Here is our target, the RhuM protein from Bacteroidales, or possibly one domain of it: MKRGIIIIENKTVSVTGNEVWMTATEIAGLFHAGVPAVNAAIKAVRKSDVLNDYEVCRYMRLENGLHADVYALEIIIPIAFRLNTYCTHVFRRWWKTEKYGRKL

And here is the starting binder, a nanobody of 121 residues: QVQLVESGGGLVQAGGSLRLSCTASGYDLNFDMMAWYRQAPGKERELVAAIILDRIILYADSVKGRFTISRDNTKNTVSLQMDSLKPEDTAVYYCNALRDDDDSYRTYEFWGQGTQVTVSS

Computed backbone of the complex, before any changes:
Amino acid sequence: MKRGIIIIENKTVSVTGNEVWMTATEIAGLFHAGVPAVNAAIKAVRKSDVLNDYEVCRYMRLENGLHADVYALEIIIPIAFRLNTYCTHVFRRWWKTEKYGRKL
Amino acid sequence: QVQLVESGGGLVQAGGSLRLSCTASGYDLNFDMMAWYRQAPGKERELVAAIILDRIILYADSVKGRFTISRDNTKNTVSLQMDSLKPEDTAVYYCNALRDDDDSYRTYEFWGQGTQVTVSS
């Protein structure tokens, strides 16, 4: 299964593939945040009442042959609101303007 | 220019209920997130509940199933219905709002002054 990855270049956000599934390290790179901060944010969002954990978190074989936990867009959006970096602002703006209410 | 004003705090017996309200005043009040935080004596401020983009609702694990956050879009008011209150819910509760300015790429964050909730055993 080829997973979608979010990329920010300058002020432009793009998505590879169809379904977004990103590792904590990839989310940290996306938002220019530390991996510990991203892991803390993931933990906080996964404990919320809004999301079914098994629908938004998977253990997946990556293209490099390694296995890792990957997280759906439904988790990545609230993570962007818990972190305050330039890239999280760019991401939040993109989500609002590109297709507000777009289903994942 | 923007002010957040909390109301509804007070003293209540364990097992009781309270409803907190936070009203935003000013102009240009298109918040991307409205939230409730709390801080108990000797503890760090923690997120209790949030509404993000009028779609995504988050709750702290400790309040899930007991607290309900809601937002009145026509009045710039966010509410927190707190049921089945416990002594460990005793804290100062703060209203929080966040607005991104898409033209300047600035994020504006606003806090209320807080309202005390005390739950007696």
């Amino acid at each position: 299964m080829k997973r979608g990855i979010i990329i920010i270049e300058n002020k432009t956000v793009s998505v590879t593939g169809n379904e977004v599934w990103m590792t904590a390290t990839e989310i940290a790179g996306l938002f220019h945040a530390g991996v510990p901060a991203v892991n803390a944010a993931i933990k906080a969002v996964r404990k919320s009442d809004v999301l079914n954990d098994y629908e938004v978190c998977r253990y997946m074989r990556l293209e490099n042959g390694l296995h890792a936990d990957v997280y759906a867009l439904e988790i990545i959006i609230p993570i962007a609101f818990r972190l305050n970096t330039y890239c999280t602002h760019v991401f939040r703006r993109w989500w609002k303007t590109e297709k507000y209410g777009r289903k994942l | 220019q923007v002010q957040l004003v909390e109301s509804g705090g007070g003293l209540v017996q364990a097992g009781g209920s309270l409803r907190l309200s936070c009203t935003a005043s000013g102009y240009d009040l298109n918040f991307d997130m409205m939230a409730w935080y709390r801080q108990a004596p000797g503890k760090e401020r923690e997120l209790v509940a949030a509404i993000i983009l009028d779609r995504i609702i988050l709750y702290a694990d400790s309040v899930k199933g007991r607290f309900t956050i809601s937002r009145d879009n026509t009045k710039n008011t966010v509410s927190l219905q707190m049921d089945s209150l416990k002594p460990e819910d005793t804290a100062v509760y703060y209203c929080n709002a966040l607005r991104d300015d898409d033209d300047s790429y600035r994020t504006y964050e606003f806090w209320g002054q807080g309202t005390q909730v005390t739950v007696s055993s």

The site we'll look at is largely helical. On the target, it offers hydrophobic side chains such as V50, I77, P78, F81 and W95, basic ones such as K47, R92, R93 and K96, and the acids D49 and E74. Numbering is sequential along each chain, not by an antibody scheme.

Every structure and binding effect here is computed, not measured. A script chooses the substitutions, and each variant is compared with its parent, the best design so far.

## Variant 1: Y105->K + T107->L

We begin with Y105->K + T107->L, both in the binder's CDR3. The model cannot place the starting design reliably, so the old residues have no known partners. From what the model says, the pair likely enhances binding, and this becomes the parent.

Now K105 lies against the target's Y86 and H89. L107 rests on the target's F81 and R92, and its backbone hydrogen-bonds to N84. Leucine plausibly suits that aromatic ring better than polar threonine, but this variant alone cannot divide the credit.

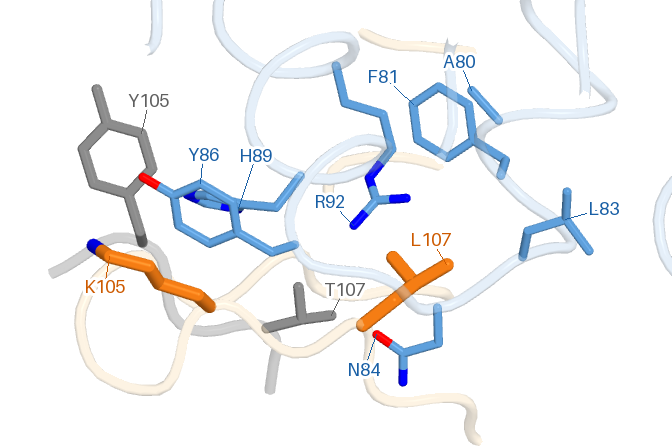
Y105->K + T107->L near target F81, N84, Y86, H89 and R92, with old side chains gray, new ones orange and target residues blue. Only one of the repeated predictions is pictured each time, with dashes for its possible hydrogen bonds; the text follows the consensus of the predictions, so the two can differ.

## Variant 2: D32->E

Next comes D32->E in CDR1, where the aspartate touches the target's F81 and forms a salt bridge with K96. Upon this substitution, the complex is predicted to form about as readily, so the parent stays.

Glutamate keeps both interactions, and elsewhere binder I56 picks up target P78. Either acid apparently reaches the lysine.

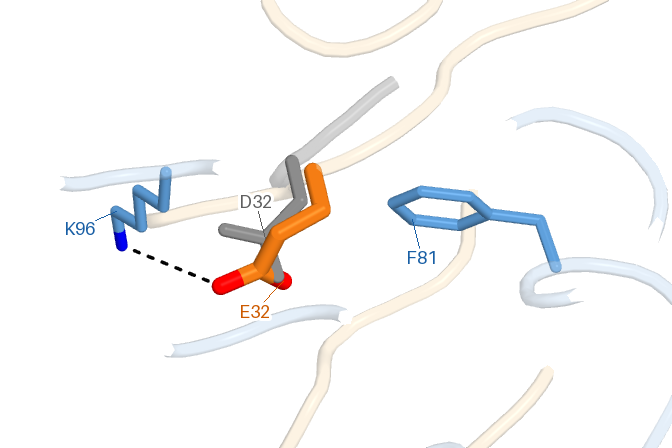
D32->E beside target F81 and K96.

## Variant 3: L58->R

In CDR2, L58->R replaces a leucine that only grazes the target's V50 and P78. When it is introduced into the parent, predicted binding is essentially unchanged, and we keep leucine.

Arginine makes a salt bridge with target D49 and a hydrogen bond to the backbone of E74. Why no gain? Perhaps these bonds merely repay the cost of taking a charged group out of water.

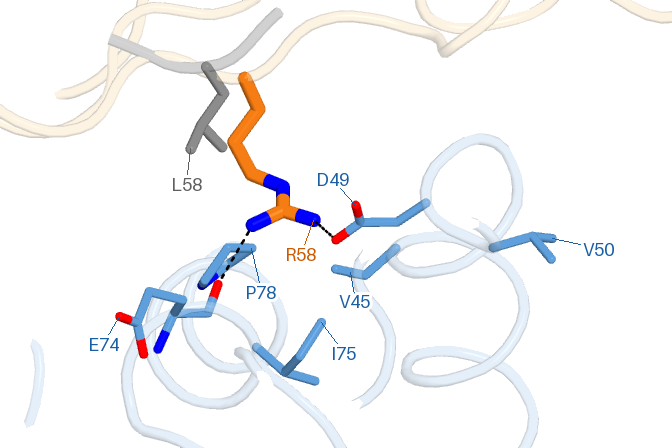
L58->R with target D49, V50, E74 and P78.

## Variant 4: L107->T

With L107->T, threonine returns while K105 stays. The outgoing leucine contacts target F81 and R92, with its backbone bonded to N84. The predicted consequence is weakened binding, so the parent stands.

The binder no longer has a reliable placement. This isolates leucine's contribution: K105 is not enough without it, probably because threonine is too short and polar to cover F81.

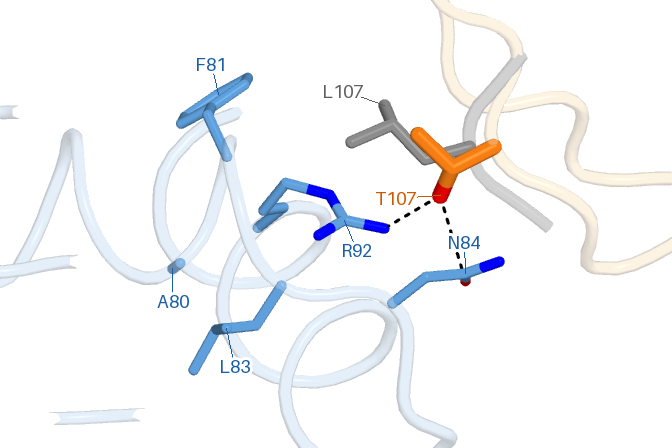
L107->T near target F81, N84 and R92.

## Variant 5: D100->Y

Also in CDR3, we have D100->Y. The aspartate nestles against the target's H89 and R92, hydrogen-bonding to the histidine and forming a salt bridge with the arginine. This variant is predicted to be strongly affinity-lowering, and it is dropped.

The model cannot settle on an arrangement for the complex. Tyrosine removes a negative charge and adds bulk, and either could be responsible.

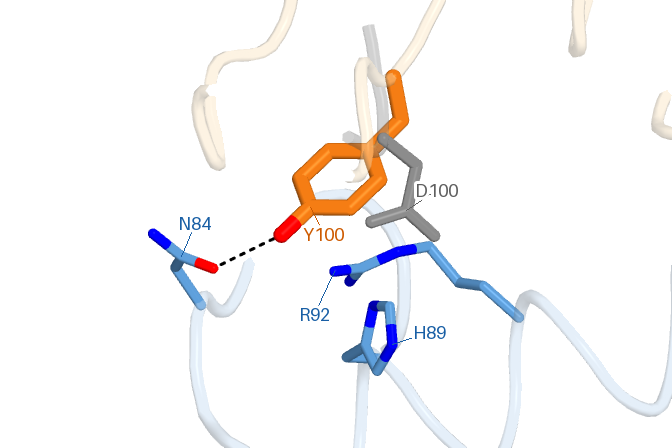
D100->Y near target N84, H89 and R92.

## Variant 6: L98->M

L98->M changes a CDR3 residue that leans on the target's F81. When it is modeled, the complex is stabilized, and we have a new parent.

Methionine touches the same ring, and its flexible, sulfur-containing side chain may fit the aromatic surface more comfortably. Elsewhere, a close approach between like charges, binder D61 and target D49, disappears, which could also help.

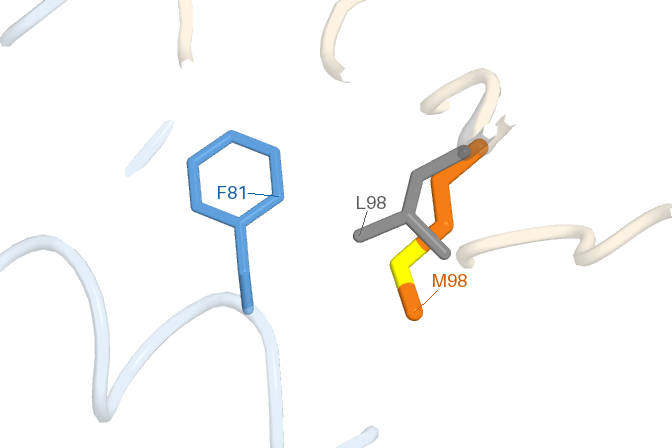
L98->M beside target F81.

## Variant 7: L107->V

L107->V revisits the leucine that sits on target F81 and R92 and bonds through its backbone to N84. From what the model says, this likely diminishes binding greatly, so leucine stays.

Again, no trustworthy placement emerges. Valine is nonpolar, so threonine's hydroxyl is unlikely to be the whole story. Both are shorter than leucine and branch right next to the backbone, which suggests that reach and shape matter here.

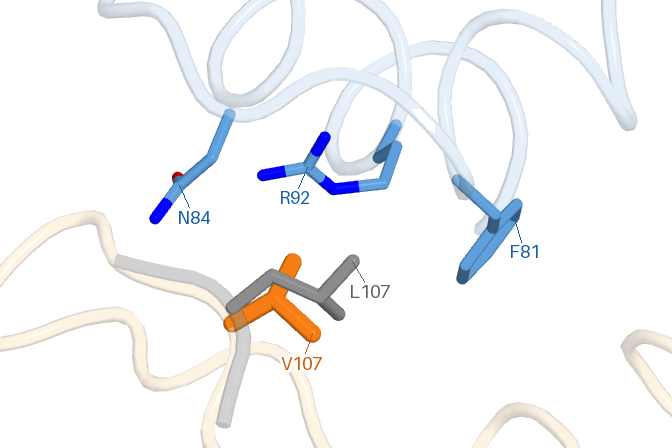
L107->V near target F81, N84 and R92.

## Variant 8: D100->S

Now take D100->S, at the aspartate that hydrogen-bonds to target H89 and pairs with R92. Upon this substitution, the complex is predicted to form far less readily, and the parent is retained.

The binder's position becomes uncertain here too. Serine is small and can still make hydrogen bonds, so bulk cannot explain both replacements. The likely common cause is the missing carboxylate opposite R92.

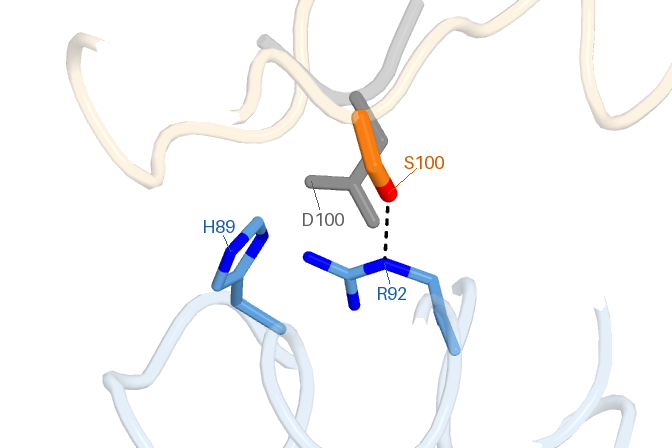
D100->S near target H89 and R92.

## Variant 9: I56->L

Back in CDR2, I56->L moves just one methyl group on a residue that contacts the target's I77. When it is introduced into the parent, predicted binding improves, and we carry it forward.

Leucine keeps I77 and also reaches target E74 and L104. Branching farther from the backbone seems to spread the same nonpolar volume over more of the target.

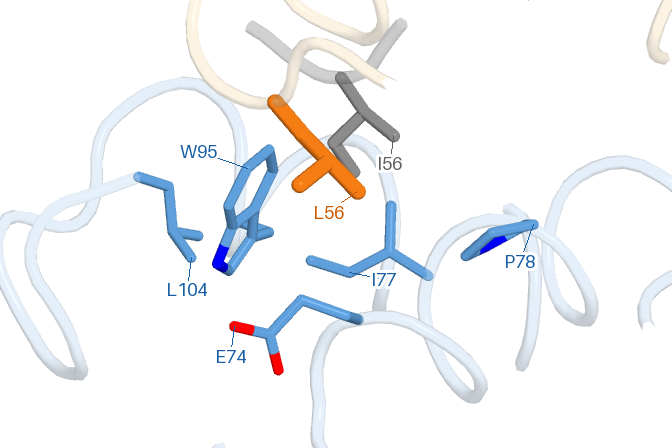
I56->L among target E74, I77, P78, W95 and L104.

## Variant 10: R55->M

Next door, R55->M replaces an arginine that lies along target W95 and hydrogen-bonds to the backbones of W95 and E98. The predicted consequence is preserved binding, and the parent stays.

Methionine gives up those contacts and settles against target K99, while binder D61 gains a backbone-to-backbone hydrogen bond with target D49. The gains may offset the losses, so arginine does not look indispensable.

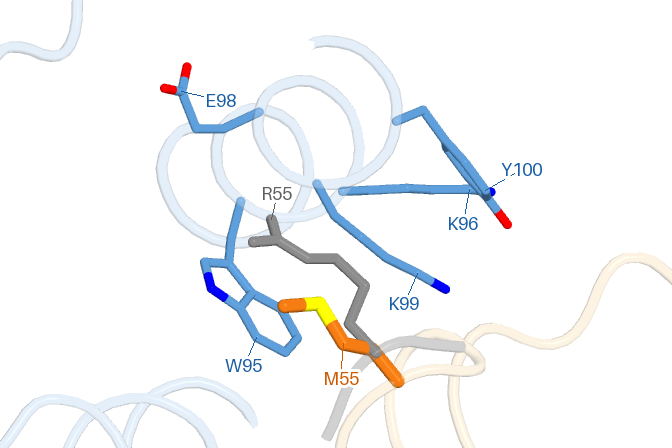
R55->M near target W95, E98 and K99.

## Variant 11: D100->Y

D100->Y comes up again, now in a parent carrying M98 and L56. The aspartate still hydrogen-bonds to target H89 and forms its salt bridge with R92. The variant is predicted to be sharply affinity-lowering and is set aside.

Once more, the model cannot dock the binder with confidence. Improvements elsewhere apparently cannot make up for losing this charge pair.

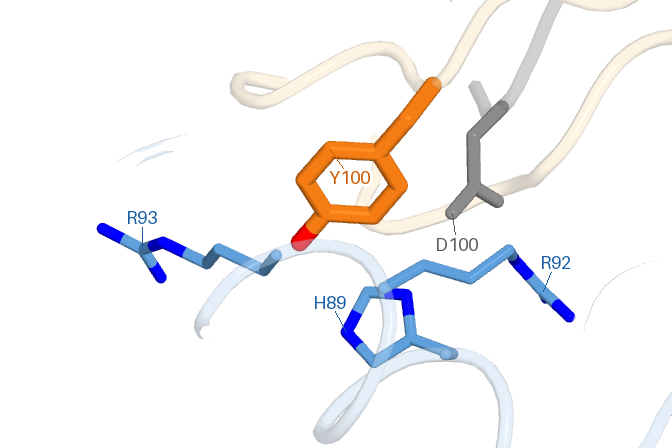
D100->Y near target H89, R92 and R93.

## Variant 12: R55->G + R106->I

Here we have two together, R55->G + R106->I. R55 rests on target W95 and bonds to the backbones of W95 and E98, while R106, in CDR3, just brushes N84. When the pair is modeled, the complex is destabilized, so neither is kept.

Glycine makes no lasting contact, and isoleucine still only brushes N84. The binder also loses E44's salt bridge with target K47 and M98's contact with F81. Glycine may loosen CDR2 and leave empty space where methionine offered a side chain, but we cannot separate its effect from isoleucine's.

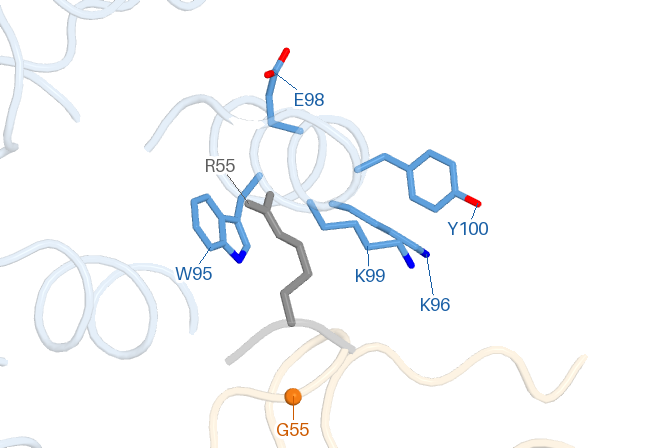
R55->G near target W95, E98 and K99.

## Variant 13: L56->F

L56->F puts an aromatic ring where leucine meets the target's E74, I77 and L104. From what the model says, this likely diminishes binding a great deal, and the parent stands.

Phenylalanine keeps E74 and I77 but trades L104 for W95. Binder R55 loses its hydrogen bonds to the backbones of target W95 and E98, and binder E44 loses its salt bridge with K47. The rigid ring probably shifts the binder to make room for itself.

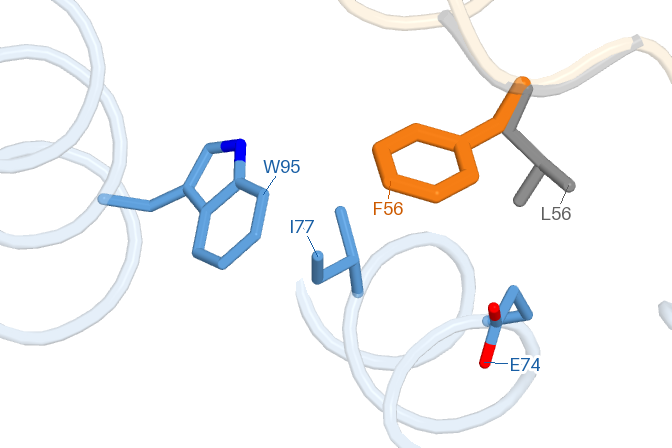
L56->F with target E74, I77 and W95, the old binder overlaid on the new pose.

## Variant 14: L58->A

L58->A trims a leucine that, in this parent, sits against the target's V50. Upon this substitution, the complex is predicted to form less readily, so we keep leucine.

Alanine touches target L51 instead. Since arginine is tolerated here in an earlier parent, the position may need a side chain long enough to cover this surface, more than it needs leucine itself.

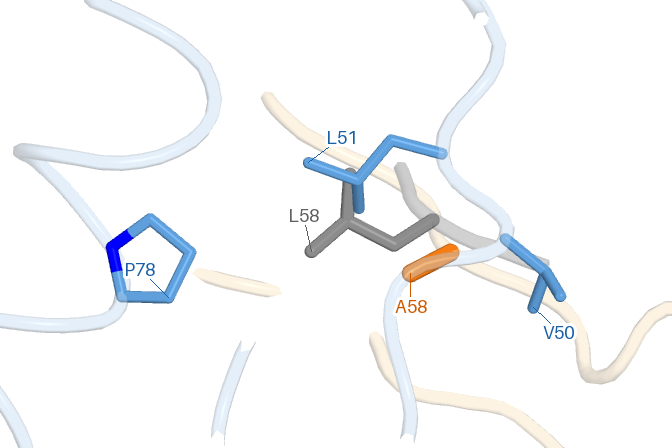
L58->A near target V50, L51 and P78.

## Variant 15: Y59->F

Y59->F removes the hydroxyl from a CDR2 tyrosine that has only glancing contact with target V50. When it is introduced into the parent, predicted binding is essentially unchanged, and tyrosine stays.

Phenylalanine makes similarly slight contact, now with target D49. The hydroxyl appears to contribute little.

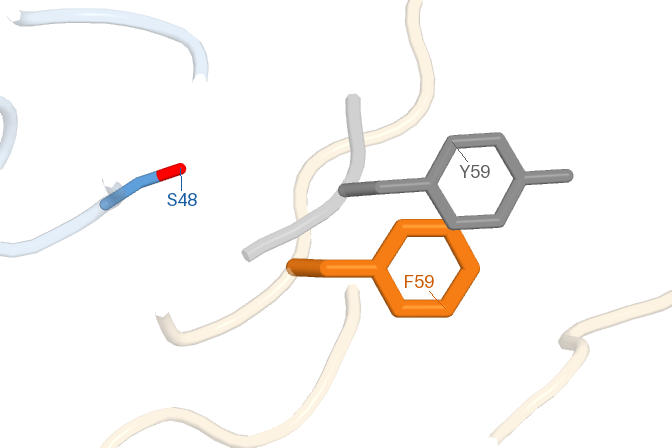
Y59->F near target S48.

## Variant 16: L56->R

L56->R brings a positive charge to the leucine's spot among target E74, I77 and L104. The predicted consequence is weakened binding, and the parent is retained.

Arginine touches only E74, without forming a salt bridge, and binder E44 again loses its pairing with target K47. A nearby acid does not guarantee a charge pair, and giving up the nonpolar contacts with I77 and L104 is the likely cost.

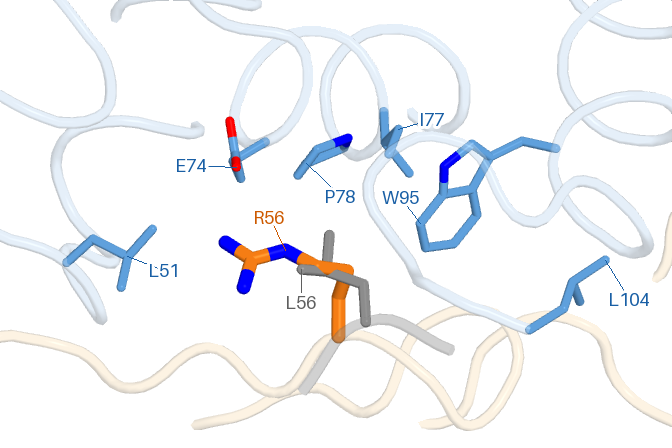
L56->R among target E74, I77, W95 and L104.

## Variant 17: Y59->M

Y59->M swaps the tyrosine that skims target V50 for a flexible, nonaromatic side chain. This variant is predicted to be affinity-enhancing, and it becomes the parent.

Methionine only skims target D49 and V50, so its own contacts hardly explain the gain. Elsewhere, binder D61 gains a backbone-to-backbone hydrogen bond with target D49, and the backbone of binder D100 bonds to target R93. Removing the ring, which phenylalanine retains, may let the binder seat itself better.

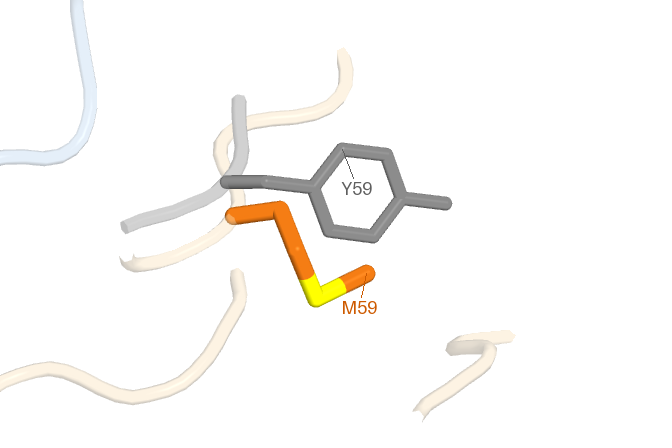
Y59->M, with no target residue close enough to be drawn.

## What this target wants

The best design overall carries I56->L + Y59->M + L98->M + Y105->K + T107->L. Its predicted binding is far better than the starting design's, though the modeled interface is only moderately confident.

Here is its sequence: QVQLVESGGGLVQAGGSLRLSCTASGYDLNFDMMAWYRQAPGKERELVAAIILDRLILMADSVKGRFTISRDNTKNTVSLQMDSLKPEDTAVYYCNAMRDDDDSKRLYEFWGQGTQVTVSS

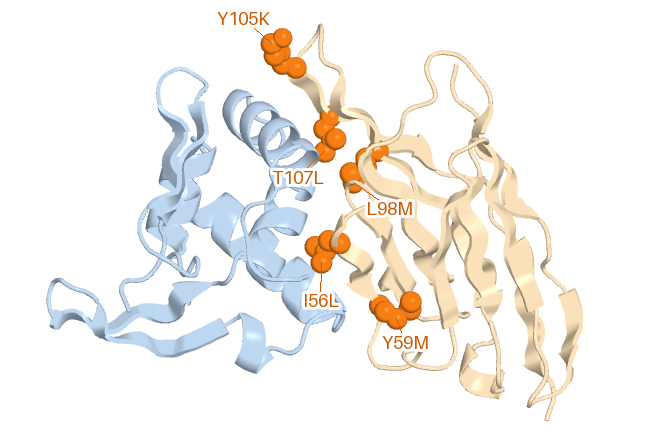
The whole final complex, target pale blue and binder pale orange, with side chains that differ from the start as orange spheres.

So what do the predictions favor? First, they favor nonpolar cover for the target's F81, supplied by the binder's M33, I52, L53, M98 and L107. Methionine is preferred to leucine at 98, while 107 wants leucine's reach.

Second, they favor acids facing the target's basic residues. Above all, that means binder D100 against target H89 and R92. Binder D32, where glutamate also serves, pairs with target R93 and K96, D102 with R93, and framework E44 with K47. Binder K105 lies against target Y86 and H89, though its own contribution is untested.

Third, they favor a well-fitted CDR2: leucine at 56 against target I77 and L104, a long side chain at 58 beside V50, arginine or methionine at 55, and methionine rather than a ring at 59.

Finally, the predictions argue against removing the binder's charge at 100, short branched residues at 107, phenylalanine or arginine at 56, alanine at 58, and glycine at 55 combined with isoleucine at 106.